Side-chain recognition between a minibinder and ribonuclease VapC

The target was ribonuclease VapC from a Deltaproteobacteria bacterium, a member of a family of bacterial toxins that cleave RNA. Its binding site combined strands, loops and helices, with arginines interspersed among hydrophobic side chains.

Target sequence: MLRAPFARRVGADAVVDASVWVSRLVPSDVNHKATVDWFERRGEEGSLLVAPAVMRPEVSGAIARRTRDRKLARRAIERLLRLSTLRIVTVDWRLAEHAASLAADLRLRGADATYVAVADRLHLPLVTWDREQRERAKEAVRTVTAT

Starting minibinder, 94 residues: MTETEKKIEKVFDLVEELMENPEMTLDDLFSKIAEALGIEYDSSKINDYDSPIHLAIKDDLYNIYVINAADFVITIWIDIDDPNNVAVVSVLYK

Here is the predicted structure of the unmutated complex.
């Protein structure tokens, strides 16, 4: 039985922090234009964009707080989840255990550490606008901004 | 083609064989990959993140395996419900 060809990915995949997703989805964000341009380049490359499941409540809440518009937040998340190159990974017990260790070792907030754990396990860079996350996580993973 | 590129192409070929042959298991795949790359494979250590071949992340849709070789890392994204259905093979050069 023939199966569909698998996607071959080389060098462009990344774990994307909530700060970057929010920047993409909130036009008033100071980094919005840079983030839009970054996503366009990743789309042209067909890059796989990975995030842990906690990204969903983080981004939804951030949009609602930033815009004071819960309908906008719901629509934004719905559109985001339909992105064909987005892969959301479950935070199971073992990933959570690793994230907890990183959070303690690197003094990261829990959600921030979960992104770092995924990046570490998949050997992918972490893309984030959060300076504190970058500074603390660079010991464990390669960190970059969406530029 | 470099020796590294030949090894990566061999991994791609083995993944294709897995997808085409319902009798081929993941254990068969990883054993053949380990032989081709000259790295250790131990099925009892599949959950050990220090093992060169291991399950890195399990989610609702995929088991995501890492193959950590000398010159590169490969991740293989395999359907949680069908171990012969591979969606993604990613390569990161060291």
């Amino acid at each position: 039985m023939l199966r569909a060809p698998f996607a071959r990915r080389v060098g462009a995949d990344a774990v994307v922090d909530a700060s970057v997703w929010v920047s993409r989805l909130v036009p008033s964000d100071v980094n919005h234009k840079a983030t839009v341009d970054w996503f366009e380049r990743r789309g042209e490359e067909g890059s796989l964009l990975v995030a842990p499941a906690v990204m969903r409540p983080e981004v939804s809440g951030a949009i609602a707080r930033r815009t004071r518009d819960r309908k906008l937040a719901r629509r934004a998340i719905e559109r985001l989840l339909r992105l064909s190159t987005l892969r959301i990974v479950t935070v199971d017990w073992r990933l959570a255990e690793h994230a907890a260790s990183l959070a303690a070792d690197l003094r990261l907030r829990g959600a921030d550490a979960t992104y770092v754990a995924v990046a570490d396990r998949l050997h992918l860079p972490l893309v984030t606008w959060d300076r504190e996350q970058r500074e603390r996580a660079k010991e464990a993973v390669r960190t970059v901004t969406a530029t | 083609m470099t020796e590294t590129e030949k090894k990566i192409e061999k991994v791609f070929d083995l993944v294709e064989e897995l997808m085409e042959n319902p009798e081929m298991t993941l254990d068969d795949l990883f054993s053949k990959i380990a032989e081709a790359l000259g790295i250790e494979y131990d099925s009892s250590k599949i959950n050990d993140y220090d093992s060169p071949i291991h399950l890195a992340i399990k989610d609702d849709l995929y088991n995501i395996y890492v193959i950590n070789a000398a010159d590169f890392v490969i991740t293989i994204w395999i359907d949680i419900d069908d171990p012969n259905n591979v969606a993604v093979v990613s390569v990161l050069y060291k």

The binder's fourth strand paired with the target's backbone at Ala7, Arg9 and Gly11, and its first helix lay against target Phe6 and Arg8. Its other strands and loops met the surface around target Arg87, Val89 and Arg121 to His123. All structures and effects on binding reported here came from computation, not experiment. Each mutant was compared with its parent, the best design up to that point.

1. The substitution was Ala69 to Tyr, and the binder's predicted hold on the target was looser. Neither side chain made steady target contact from this loop. Elsewhere, the salt bridges from binder Glu16 to target Arg8 and from binder Asp82 to target Arg3 disappeared, as did a hydrogen bond to Arg3. Any effect was presumably indirect, and the parent was kept.

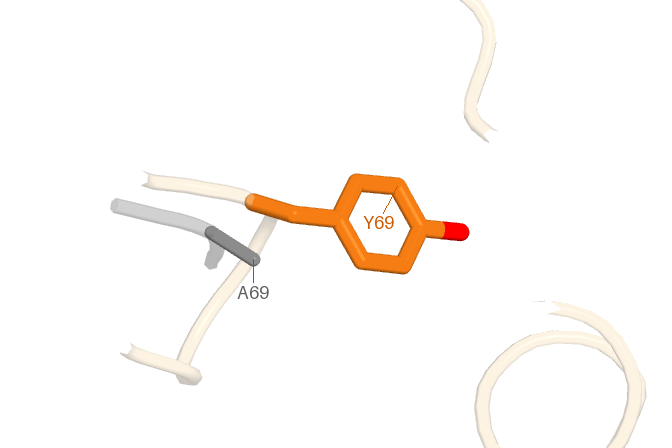
Ala69 to Tyr, with the old side chain gray and the new one orange; target residues, blue in the close-ups, are too distant to appear. Throughout, dashed lines are the polar contacts of just the one model drawn; some don't hold up in repeat predictions, and the text doesn't count them.

2. With Phe12 to Tyr, Asn47 to Phe and Asp48 to Leu, the modelled affinity appeared lower than the parent's. Tyr12 still lay against target Phe6 and Arg8, and loop position 48 remained peripheral. Asn47 had hydrogen-bonded to target Arg94, whereas Phe47 rested on target Arg121 and His123. The binder shifted, pulling its Ile57 away from target Val89, Val118 and Arg121. That lost packing may have outweighed the new contacts, and the mutant was dropped.

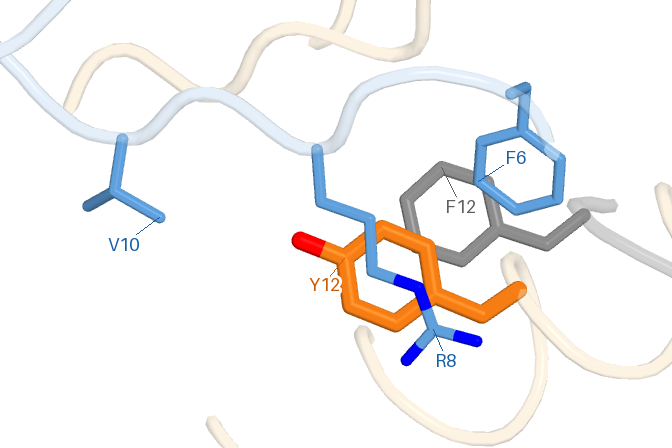
Phe12 to Tyr beside target Phe6, Arg8 and Val10.

3. The next mutant combined Asn47 to Ile, Leu92 to Lys and Tyr93 to Val, and was predicted to bind far more loosely. In the parent, Asn47 bonded to target Arg94, while Leu92 and Tyr93, on the fourth strand, touched target His123 and Val10. The mutant could not be placed reliably, so its contacts were unknown and no single substitution could be blamed. It was discarded.

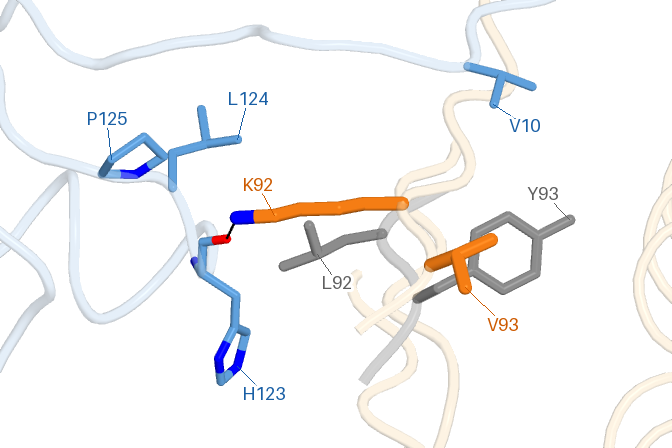
Leu92 to Lys and Tyr93 to Val near target Val10, His123 and Leu124.

4. Glu20 to Pro gave essentially no change in computed affinity. Neither residue, in the first helix, made lasting contact with the target. Backbone hydrogen bonds from binder Met19 and Asn84 to target Arg3 were lost, suggesting that they contributed little. The parent stood.

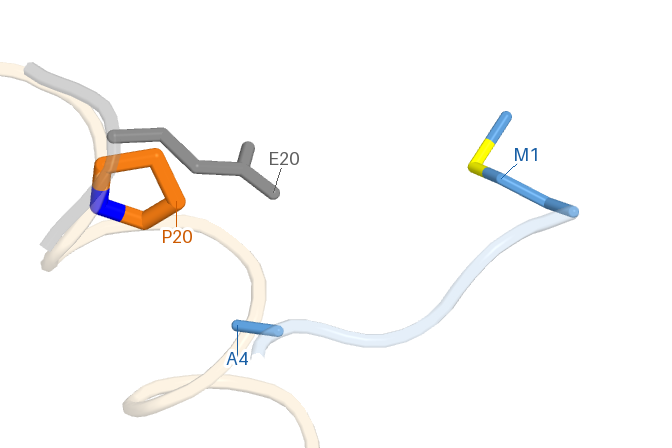
Glu20 to Pro near target Met1 and Ala4.

5. Following Glu16 to Lys, Tyr49 to Val and Asp59 to Tyr, predicted affinity decreased. Lys16 kept the contact with target Phe6 but gave up the salt bridge to Arg8, bringing a positive charge near that arginine. In the binder's loops, Val49 only grazed target Arg94 and Arg121, to which the tyrosine had hydrogen-bonded, and Tyr59 extended its packing from target Val89 to Thr90. Charge reversal was a plausible but unisolated cause, and none of these substitutions was retained.

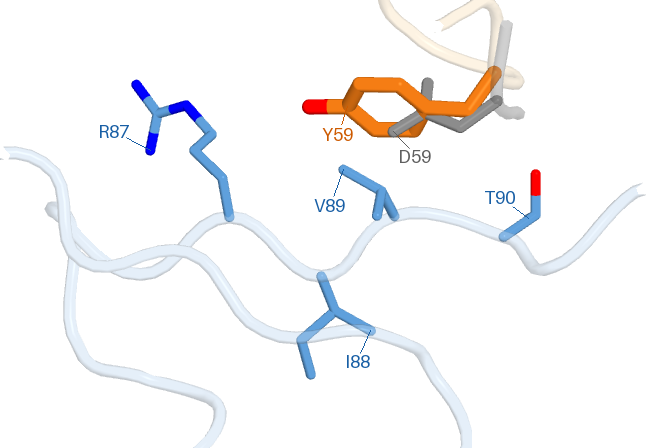
Asp59 to Tyr beside target Arg87, Val89 and Thr90.

6. The Asn84 to Trp mutant came out even with the parent in predicted affinity. This loop position kept its backbone hydrogen bond to target Arg3, and the indole added packing against that arginine, while binder Met19 lost its own bond to it. Extra contact so near the target's terminus seemed to be worth little, and Asn84 stayed.

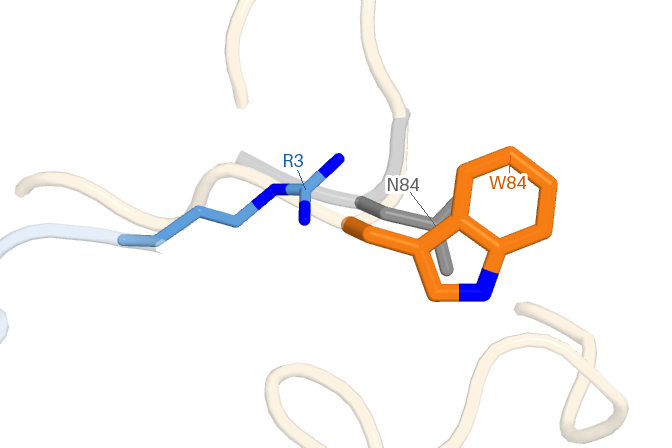
Asn84 to Trp beside target Arg3.

7. The substitution Trp77 to Asn loosened the binder's modelled grip. From the third strand, tryptophan had covered target Leu48, Val50 and Arg87, whereas asparagine scarcely reached Leu48 and Arg87. A broad aromatic ring can bury both aliphatic side chains and an arginine's hydrocarbon stem, which a small amide probably could not do. Trp77 was kept.

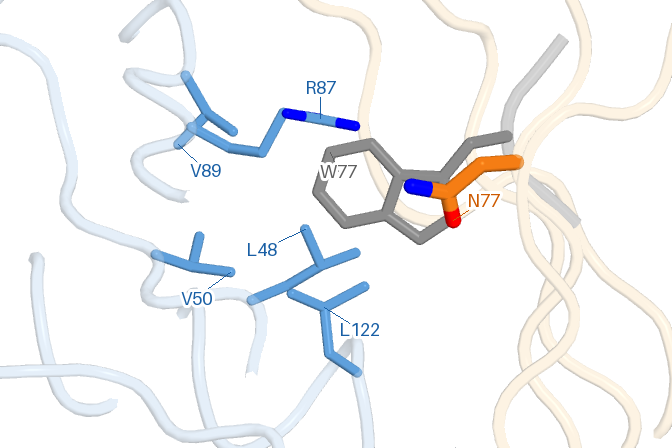
Trp77 to Asn facing target Leu48, Val50, Arg87 and Val89.

8. With Asp59 to Met, Val66 to Tyr and Val73 to Tyr, computed affinity appeared far lower. Asp59 had rested on target Val89, and both valines, on adjacent strands, had touched target His123. No dependable binding orientation emerged for the mutant. Two large rings may have crowded the same spot, but there were no contacts to confirm this, and the parent remained.

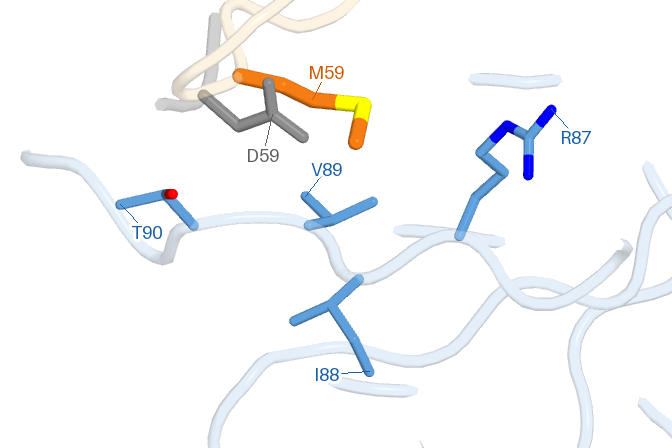
Asp59 to Met beside target Arg87, Val89 and Thr90.

9. Ile57 to Leu, Asp59 to Glu and Val91 to Ile together produced a binder predicted to be looser than the parent. On the first strand, Leu57 preserved the packing against target Val89, Val118, Arg121 and Leu122 and added Leu95. Glu59 gained a salt bridge to target Arg87, and Ile91 maintained the strand pairing. These local contacts did not explain the decline, although binder Met19 and Asp82 both lost hold of target Arg3. The mutant was set aside.

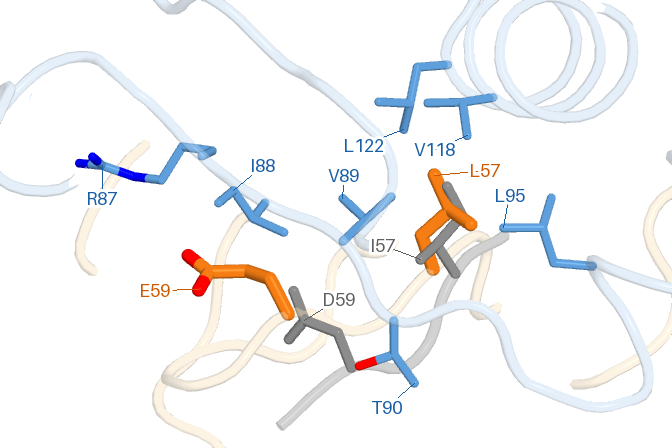
Ile57 to Leu and Asp59 to Glu near target Arg87, Val89, Leu95, Val118 and Leu122.

10. Tyr49 to Leu gave a gain in predicted affinity. Tyrosine had packed against and hydrogen-bonded to target Arg94 and Arg121, while leucine simply lay against Arg121. The salt bridge from binder Glu16 to target Arg8 also lapsed, so the contacts offered no clear explanation. Exposed hydrogen bonds compete with water and may have been worth little, while leucine reached an arginine that valine had only grazed in mutant 5. This mutant became the parent.

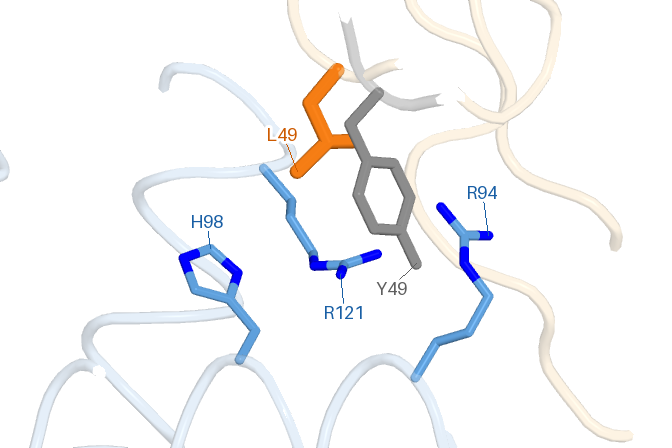
Tyr49 to Leu near target Arg94, His98 and Arg121.

11. After Phe12 to Met, computed affinity was maintained. The ring had packed from the first helix against target Phe6 and Arg8, but methionine made no steady contact, and binder Glu9 lost its salt bridge to Arg8. Binder Leu92 meanwhile settled against target His123. The aromatic contact seemed dispensable, but the substitution offered no advantage and was not kept.

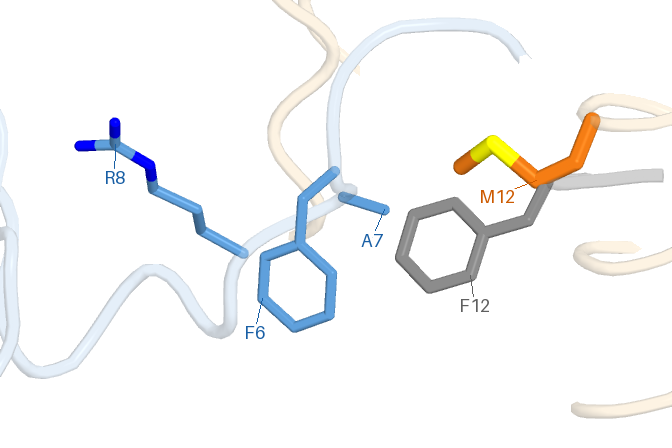
Phe12 to Met beside target Phe6, Ala7 and Arg8.

12. The Asp60 to Val mutant came out far behind the parent in predicted affinity. Asp60 had packed against target Thr90 and hydrogen-bonded to it through its own backbone. Val60 had no stable contact, and the binder moved, separating its Ala56 from target Arg121 and its Ile57 from target Val89. Aspartate suits turn conformations that branched valine adopts poorly, so the loop may have changed shape. Asp60 was retained.

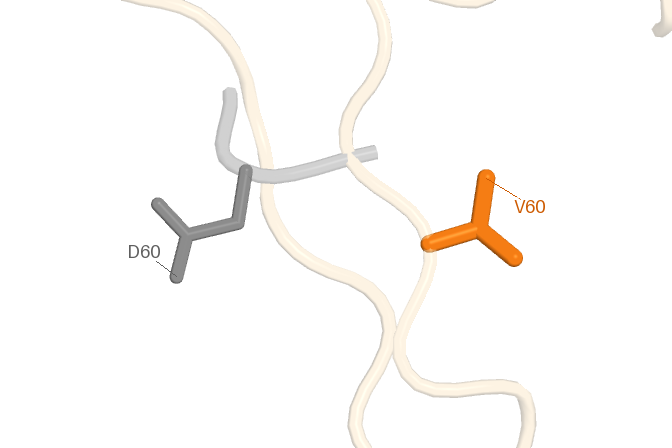
Asp60 to Val, with the old binder laid onto the new pose and no target residue near enough to draw.

13. The substitution was Val88 to Asp, and the predicted hold on the target was tighter. Valine, on the fourth strand, had made only glancing contacts in the parent. Aspartate formed salt bridges with target Arg9 and Arg87 and packed against target Leu48, while binder Glu16 regained its bridge to Arg8. A carboxylate between two arginines probably complemented the site as valine could not. The mutant became the parent, carrying Leu49 and Asp88.

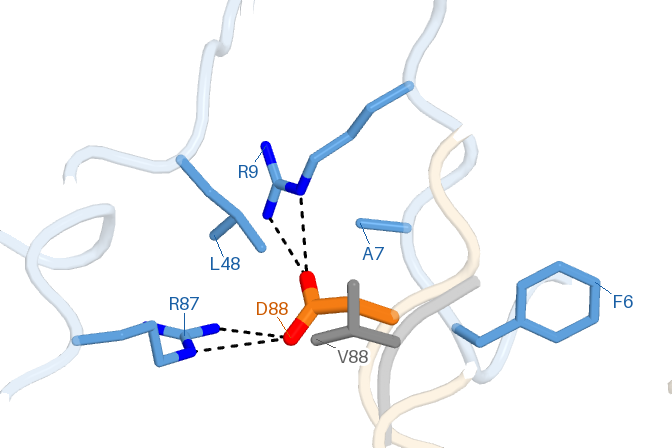
Val88 to Asp among target Phe6, Ala7, Arg9, Leu48 and Arg87.

14. With Val66 to Ile, Val73 to Tyr and Leu92 to Asn, modelled affinity appeared higher. Ile66 reached target Leu122 as well as His123, and Tyr73 added a hydrogen bond to its packing on His123. Leu92 had hardly touched the target, whereas Asn92 bonded to both the backbone and side chain of target Asp13. Each could have contributed. Tyr73 had also been in mutant 8, so its accommodation apparently depended on the surrounding residues. All three substitutions were carried forward.

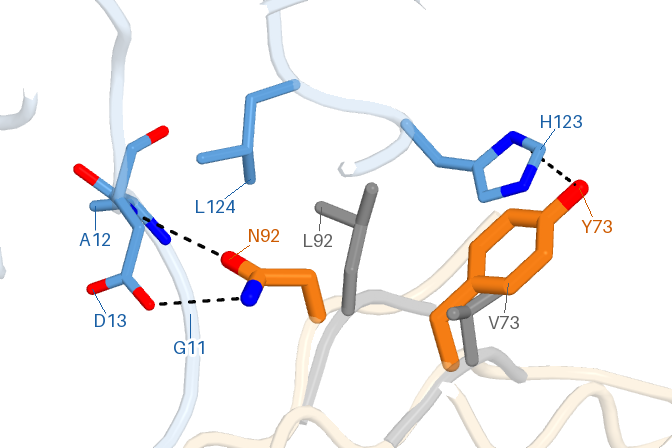
Leu92 to Asn and Val73 to Tyr near target Gly11, Asp13 and His123.

15. Glu16 to Asp yielded a binder predicted to be about as tight as the parent. The shorter side chain no longer packed against target Phe6 but preserved the salt bridge to Arg8. Either acid therefore seemed adequate at this helical position, and Glu16 stayed.

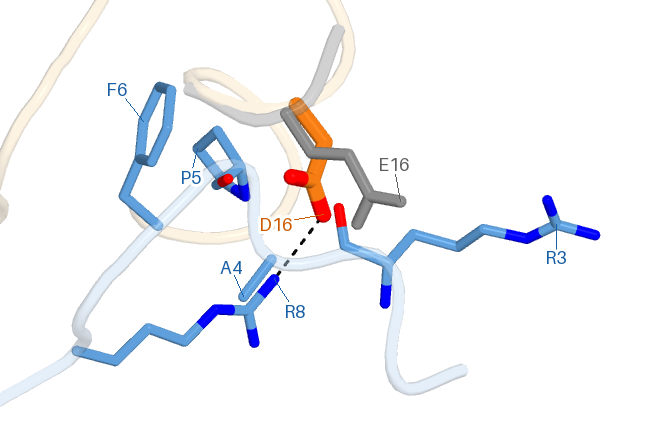
Glu16 to Asp near target Phe6 and Arg8.

16. Phe12 to Tyr, Glu35 to Lys and Phe72 to Tyr gave no appreciable change in computed affinity. Tyr12 reproduced the packing on target Phe6 and Arg8. Positions 35 and 72, in the second helix and third strand, stayed out of steady contact. Binder Val91 lost its packing on target Val10, and binder Asn92 its bond to the backbone of target Asp13, without evident cost. The parent was unchanged.

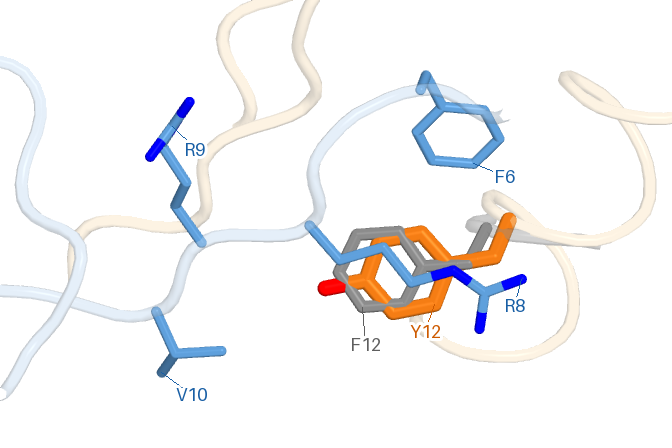
Phe12 to Tyr beside target Phe6, Arg8, Arg9 and Val10.

17. Following Ile8 to Val, Leu29 to Phe and Phe72 to Tyr, predicted affinity held level. None of these positions, in the two helices and third strand, engaged the target before or after. Binder Asp59 merely exchanged packing on target Thr90 for hydrogen bonds to it. The substitutions appeared tolerated but were not adopted.

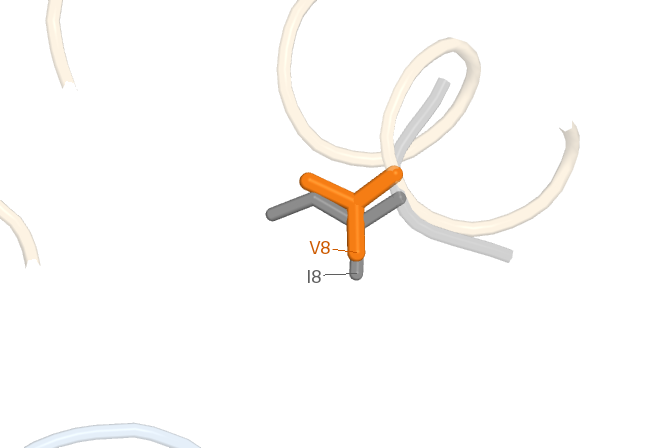
Ile8 to Val, with no target residue close enough to be shown.

The best design overall was mutant 14, which carried Tyr49 to Leu, Val66 to Ile, Val73 to Tyr, Val88 to Asp and Leu92 to Asn. It was predicted to bind far better than the starting design, with a confidently modelled interface.

Final sequence: MTETEKKIEKVFDLVEELMENPEMTLDDLFSKIAEALGIEYDSSKINDLDSPIHLAIKDDLYNIYIINAADFYITIWIDIDDPNNVADVSVNYK

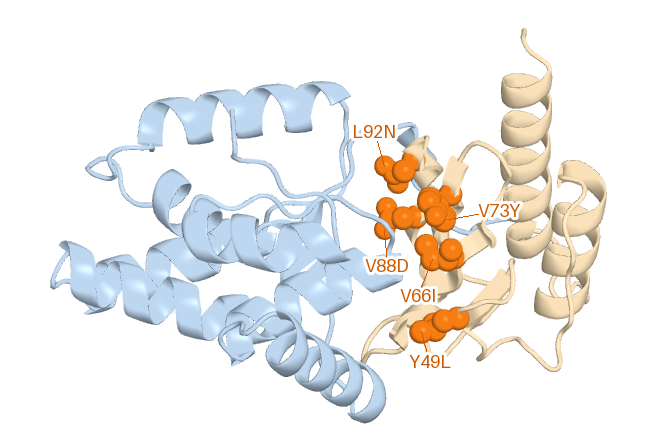
The final complex, with the target pale blue, the binder pale orange and the side chains that differ from the start as orange spheres.

The predictions favored a binder that paired its fourth strand with target residues 7 to 11 and placed an acid at position 88, between target Arg9 and Arg87. Hydrophobic coverage came from the large ring of binder Trp77, over target Leu48 and Val50, and from binder Ile57, against target Val89, Val118 and Leu122. Leucine was preferred to tyrosine at binder position 49, and aspartate to valine at position 60. Binder Ile66 and Tyr73 around target His123, with Asn92 bonding to target Asp13, were favored as a set, while binder position 12 tolerated several side chains and position 16 either acid.

The predictions argued against a small polar residue at binder position 77, valine at 60 and tyrosine at 69. Less certainly, because other substitutions accompanied them, they also disfavored hydrophobic replacements for binder Asn47, lysine facing target Arg8, and tyrosines at both binder positions 66 and 73.